The target is an Impact N-terminal domain-containing protein from Rhodobacterales, possibly a single domain of it: MRQLTGIVSDRGSKYAVSGGPAASREEVDAFLKDLKRDKKFAKATHNTWAVLLPDGTPLKGDDGEAGAGMVIVRMLERAELTGQLIVVTRWYGGKHLGGDRFRHVQTCVSEWLDSFAD

We start from this 63-residue minibinder: NRRQELLDRAEELRDDMAFFIRFMREFIESGNYTEASLIQLAQWARDLFEMFAEILRDAEDEQ

The two are predicted to dock like this:
């Protein structure tokens, strides 16, 4: 699991991004379970995720952040990256972010993809 | 208050819809998409409509 923390902090909300190999829904579920063994991630407001399976099929879960999973899917499609699950984690800071929520998801995924390519 | 909460939700939905429209425009302009990704985009649009319907239902229940 490759994990980047402290990527974004905005109006009290904090973000982290995690990613690693997953080639099936079962492997996605195992990855999410392993991530949530850390109580900080288990108690996060949203653990939004997406993966392109090896055949190109997108899987996603918004986890209460409507639309965020599709944002991740699109970035994986543009990167042509299959078999890598990305999870964007948000801890709600008490203030609404509006459209900035999606921009922060994009920032997290972009930073993870850059680190993965290194 | 509950009226202000409904108004706050409507403003957030407006922002989400604006983002979705820009996202959809980029999606279409790119020409780089699949049937599966179009279905996922359509599901997001349906979610936005459900959020709109929920606000109206909650407003009706206030009466």
């Amino acid at each position: 699991m490759r994990q980047l923390t402290g990527i974004v902090s905005d109006r009290g909300s904090k973000y982290a991004v995690s990613g690693g190999p997953a080639a099936s829904r079962e492997e996605v579920d195992a990855f999410l379970k392993d991530l949530k063994r850390d109580k900080k991630f288990a108690k996060a407001t949203h653990n939004t995720w997406a993966v392109l399976l090896p055949d190109g099929t997108p899987l996603k879960g918004d986890d209460g952040e409507a639309g965020a999973g599709m944002v991740i899917v699109r970035m994986l499609e543009r990167a042509e990256l299959t078999g890598q699950l990305i999870v964007v984690t948000r801890w709600y800071g008490g203030k609404h972010l509006g459209g900035d929520r999606f921009r922060h998801v994009q920032t997290c995924v972009s930073e993870w993809l850059d680190s993965f390519a290194d | 208050n509950r009226r202000q909460e409904l108004l706050d939700r409507a403003e957030e939905l407006r922002d989400d819809m604006a983002f979705f429209i820009r996202f959809m425009r980029e999606f279409i302009e790119s020409g780089n998409y699949t049937e599966a990704s179009l279905i996922q985009l359509a599901q997001w649009a349906r979610d936005l409509f459900e959020m709109f319907a929920e606000i109206l239902r909650d407003a009706e229940d206030e009466q």

The site on the target spans a strand carrying P58 to K60, a helix running through M70, V71 and R74 to R78, and a second helical stretch with R101 and F102, plus neighbouring loops. The binder faces it with two helices. Every binder residue we discuss is numbered below 50, and every target residue above 50. All the structures and outcomes are predictions from a model, and none has been checked by experiment.

## Step 1: Positions 27 and 44

We begin with F27->Q and W44->L, and the modelled interface deteriorates. In the starting design, F27 on the first helix rests against target M70 and R74, while W44 on the second covers G67, M70, V71 and F102. The variant has no reliable placement. Losing aromatic surface is a plausible cause, though we cannot separate the two changes.

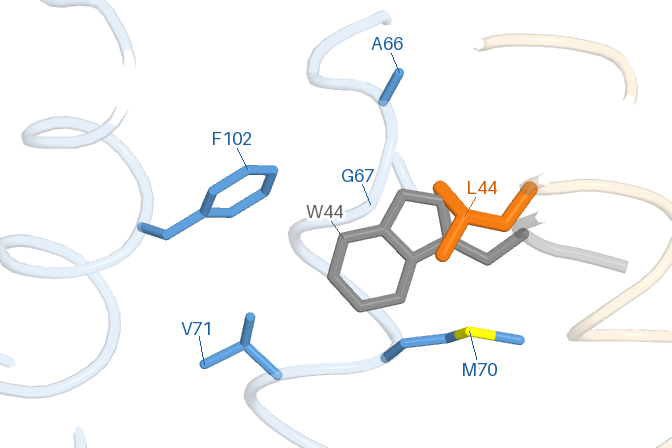
W44->L near target G67, M70, V71 and F102, with the old side chain gray, the new one orange and target residues blue. Throughout, dashed lines are the polar contacts of just the one model drawn; the text counts only contacts that most of the models share.

## Step 2: Positions 33 and 40

With Y33->I and Q40->H, the modelled interface is about as good as before. Loop residue Y33 only grazes target R74, and isoleucine makes no lasting contact. H40 keeps glutamine's contacts with P58 and K60 and adds M70. Elsewhere, the E26 salt bridge to R78, F27's contact with M70 and N32's backbone hydrogen bond to R74 disappear, so gains and losses may cancel.

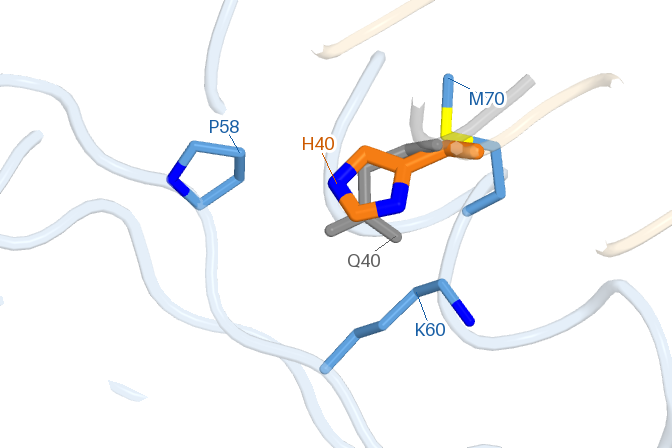
Q40->H beside target P58, K60 and M70.

## Step 3: Positions 23 and 36

Next come F23->M and A36->R, under which the modelled interface deteriorates. F23 normally lies across target M70, V71 and R74, and A36 sits against P58. The model cannot place this variant with confidence. Either the missing ring or a long, charged side chain in alanine's spot could be responsible.

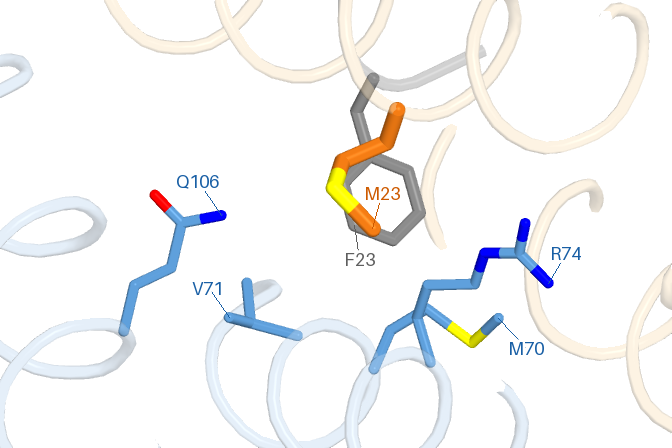
F23->M with target M70, V71, R74 and Q106.

## Step 4: Positions 19 and 27

Pairing F19->H with F27->L makes the modelled interface deteriorate. F19, on the first helix, contacts the target's hydrophobic V71 and F102. Histidine is more polar, and leucine offers less surface to M70 and R74, but with no dependable pose these explanations remain guesses.

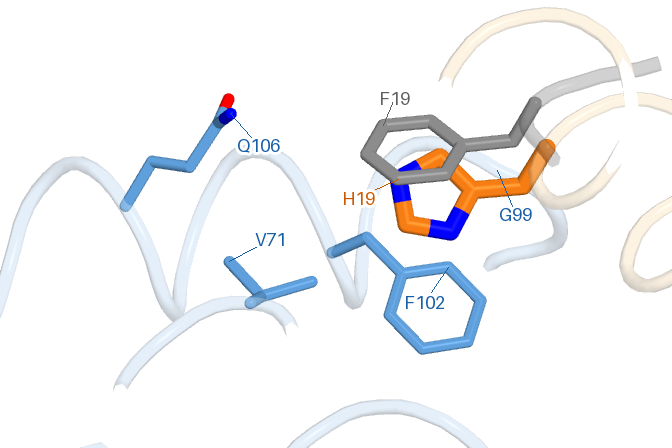
F19->H among target V71, G99, F102 and Q106.

## Step 5: Positions 19, 40 and 43

Here we have F19->T, Q40->I and Q43->K, and the modelled interface deteriorates. Threonine removes the ring next to target F102, isoleucine puts a branched side chain where glutamine met P58 and K60, and Q43 had no stable contact to lose. The binder's position becomes uncertain, and no single change can be blamed.

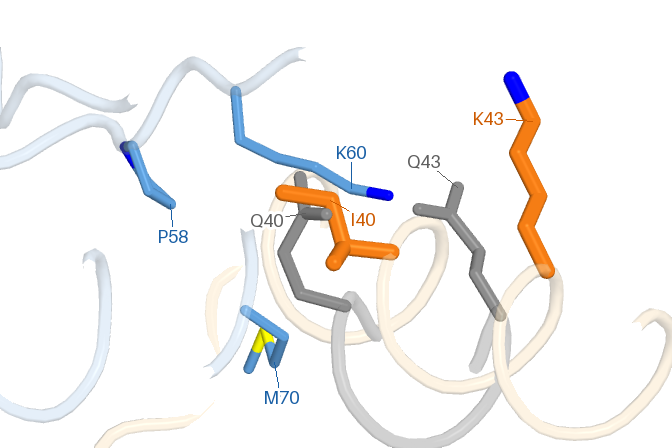
Q40->I and Q43->K near target P58, K60 and M70.

## Step 6: Position 19

On its own, F19->M causes the modelled interface to deteriorate, leaving no trustworthy pose. Methionine is hydrophobic too, so greasiness alone seems insufficient against target V71 and F102. The flat, rigid phenyl ring probably matters.

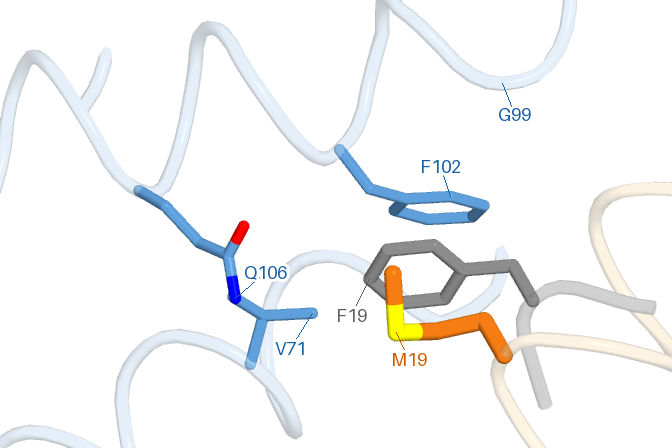
F19->M alongside target V71, G99, F102 and Q106.

## Step 7: Position 40

Q40->A leaves the modelled interface essentially level. Alanine gives up target P58 and K60 and touches M70 instead, while binder E12 picks up H96. Glutamine's amide apparently contributes little here. The starting design is still the running best.

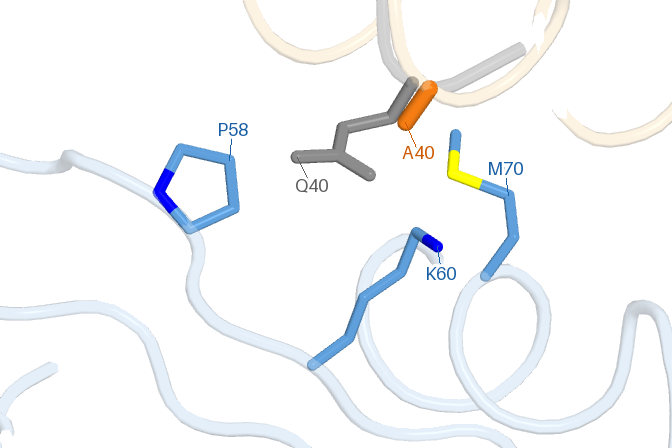
Q40->A with target P58, K60 and M70.

## Step 8: Positions 37, 41 and 44

After S37->Y, L41->Y and W44->Y, all on the second helix, the modelled interface deteriorates. S37 and L41 only brushed target M70, with S37 also near E77. Tyrosines there might crowd the surface, and one at 44 may cover less than tryptophan does. No convincing pose emerges to settle the question.

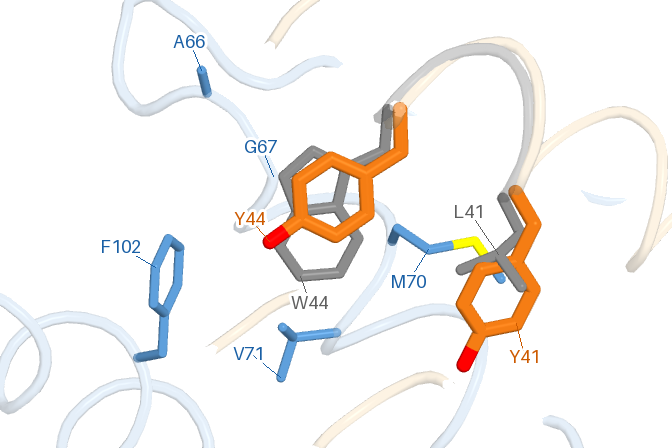
W44->Y and L41->Y, laid onto the earlier design's pose, near target G67, M70, V71 and F102.

## Step 9: Position 40

Now we try Q40->M, and the modelled interface improves greatly. Methionine keeps target P58 and K60 and also reaches L59, M70 and V73, while binder E12 gains H96. A long, flexible, nonpolar side chain seems to fill the space between the target's strand and helix, which alanine is too short to span and glutamine or histidine may suit less well. This becomes the running best.

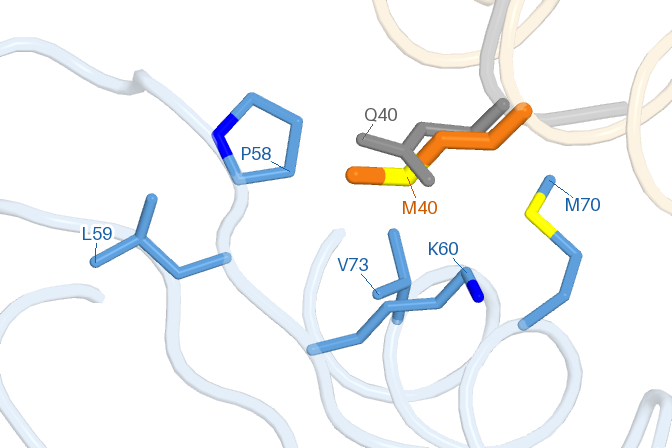
Q40->M amid target P58, L59, K60, M70 and V73.

## Step 10: Positions 19 and 27

With M40 in place, F19->A and F27->I make the modelled interface deteriorate. A19 retains target F102 but loses V71, and I27 retains R74 but loses M70. W44 also slips off M70, and E12 off H96. New contacts from D15 to G98 and L41 to M70 apparently fail to offset the thinner hydrophobic packing.

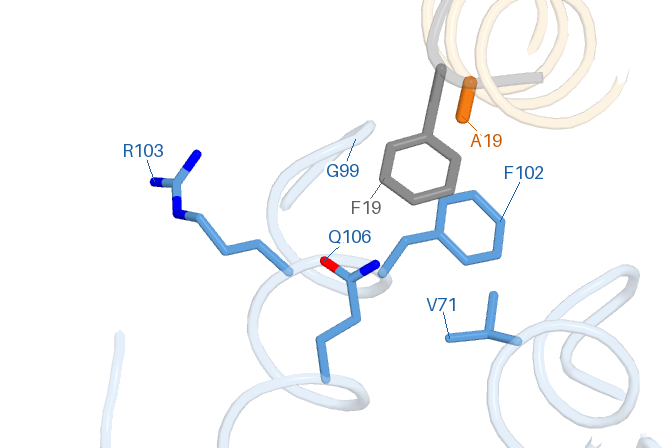
F19->A facing target V71, F102, R103 and Q106.

## Step 11: Positions 12 and 19

The modelled interface deteriorates sharply with E12->L and F19->D. Leucine cannot form the salt bridge E12 made with target R101, and aspartate puts a charge where a ring met V71 and F102. Both are plausible costs, though the variant has no credible pose to inspect.

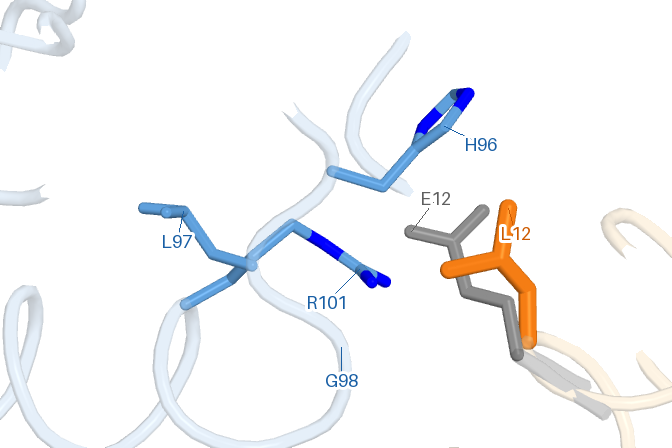
E12->L, laid onto the earlier design's pose, by target H96, L97, G98 and R101.

## Step 12: Positions 16 and 27

D16->G together with F27->M leaves the modelled interface much the same. Glycine gives up a salt bridge to target R101 and hardly reaches F102, while neighbouring D15 gains G98. M27 preserves the contacts with M70 and R74. This suggests that neither the charge at 16 nor the ring at 27 is essential.

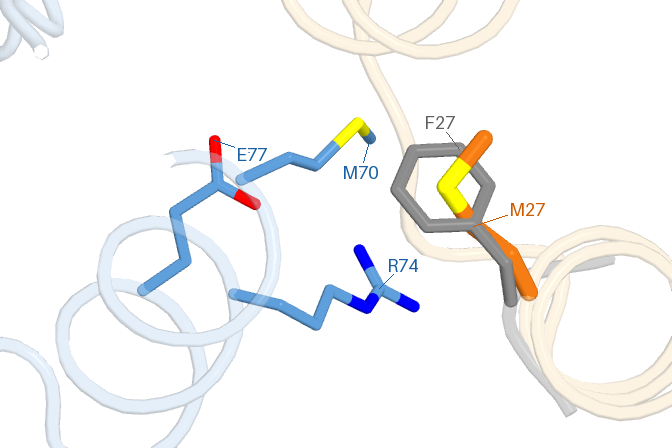
F27->M next to target M70, R74 and E77.

## Step 13: Position 32

For N32->K, in the loop between the binder's helices, the modelled interface holds steady. The backbone hydrogen bond to target R74 survives, and lysine adds a salt bridge to E80. That pair may gain little over contact with water. The running best still carries only Q40->M.

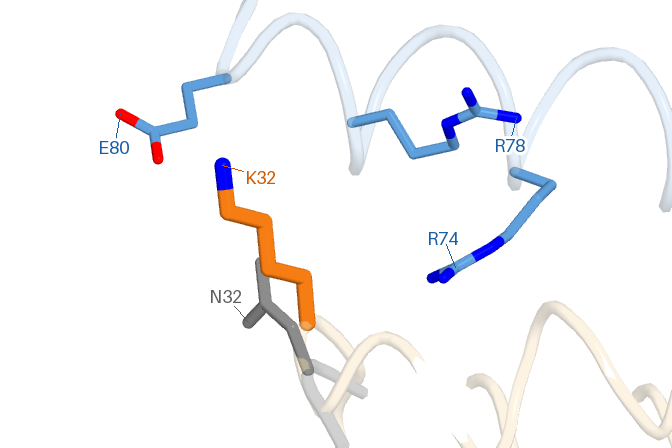
N32->K near target R74, R78 and E80.

## Step 14: Positions 12, 23 and 36

Three leucines arrive with E12->L, F23->L and A36->L, and the modelled interface deteriorates severely. L12 still touches target H96 but loses the R101 salt bridge. L23 keeps R74 while losing M70 and V71, and W44 loses V71 too. L36 adds T57 to P58, and D15, F19 and E26 gain contacts. The lost charge pair and central packing probably outweigh these additions.

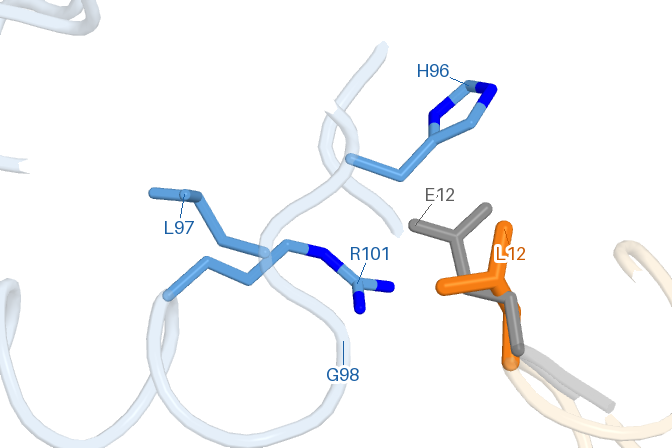
E12->L beside target H96, L97, G98 and R101.

## Step 15: Positions 12, 16 and 47

Under E12->D, D16->Q and D47->K, the modelled interface improves markedly. The shorter D12 keeps target H96 and the R101 salt bridge, and adds a hydrogen bond to the G98 backbone. Q16 gives up its own salt bridge but lies along G98, R101 and F102. D47 sat near the target's D62, negative against negative; K47 removes that likely repulsion and touches A66. D15 also gains G98, and F19 gains Q106. The credit is shared, and all three changes join the running best.

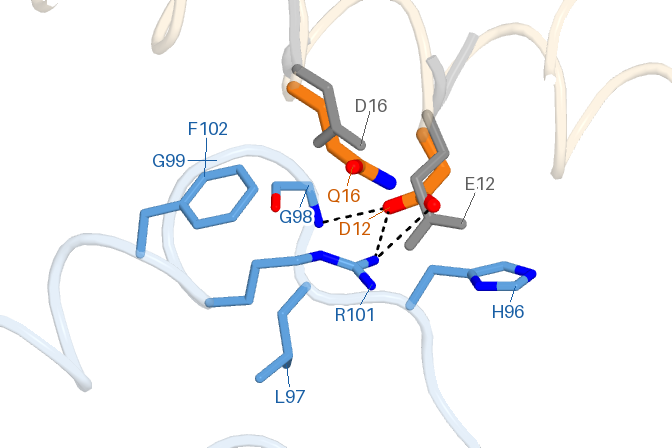
E12->D and D16->Q with target H96, G98, R101 and F102.

## Step 16: Positions 15 and 30

D15->G and S30->Q follow, and the modelled interface improves. G15 largely withdraws from target G98. Q30 trades serine's hydrogen bond to R74 for one to R78, and also lies against that arginine. Nearby, the G31 backbone now bonds to R74, and S37 to E77. This richer polar network may explain the gain, although glycine's share is unknown. Both changes are kept.

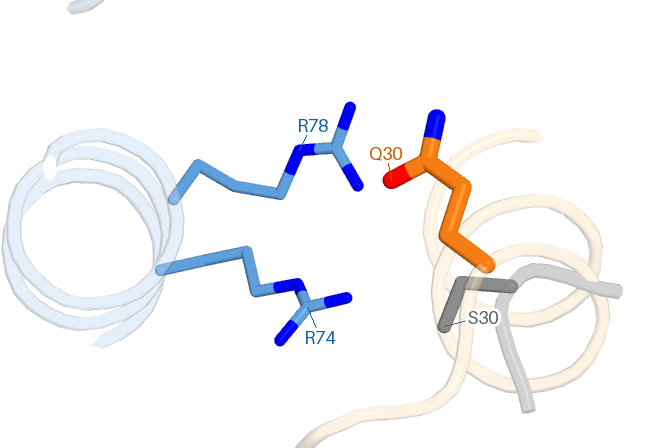
S30->Q near target R74 and R78.

## What the target asks of a binder

The best design overall carries E12->D, D15->G, D16->Q, S30->Q, Q40->M and D47->K, and its modelled interface is far better than the starting one: NRRQELLDRAEDLRGQMAFFIRFMREFIEQGNYTEASLIMLAQWARKLFEMFAEILRDAEDEQ

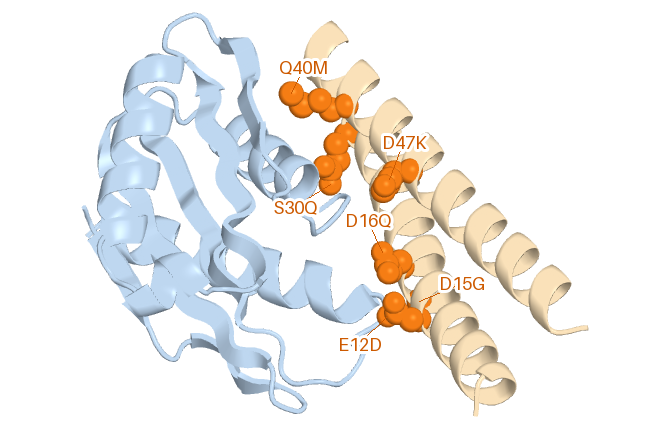
The whole final complex, with the target pale blue, the binder pale orange and side chains that differ from the start as orange spheres.

The predictions favor a hydrophobic centre: F19 against target F102, F23 and W44 over M70 and V71, and methionine at 40 reaching from P58 to V73. The evidence is most direct for positions 19 and 40, since 23 and 44 changed only in company. Position 27 appears to accept phenylalanine or methionine against M70 and R74.

Around that centre, they favor an acid at 12 for target R101, glutamines at 16 and 30 beside R101 and R78, backbone hydrogen bonds from the binder's loop to R74, and lysine rather than an acid at 47, near D62, though these side chains were adopted in groups.

They discourage replacing F19, shrinking F23 or W44, and removing the charge at 12. Extra bulk at 36, 37 and 41 appears only in variants that fare worse, and an added salt bridge to E80 brings no clear predicted benefit.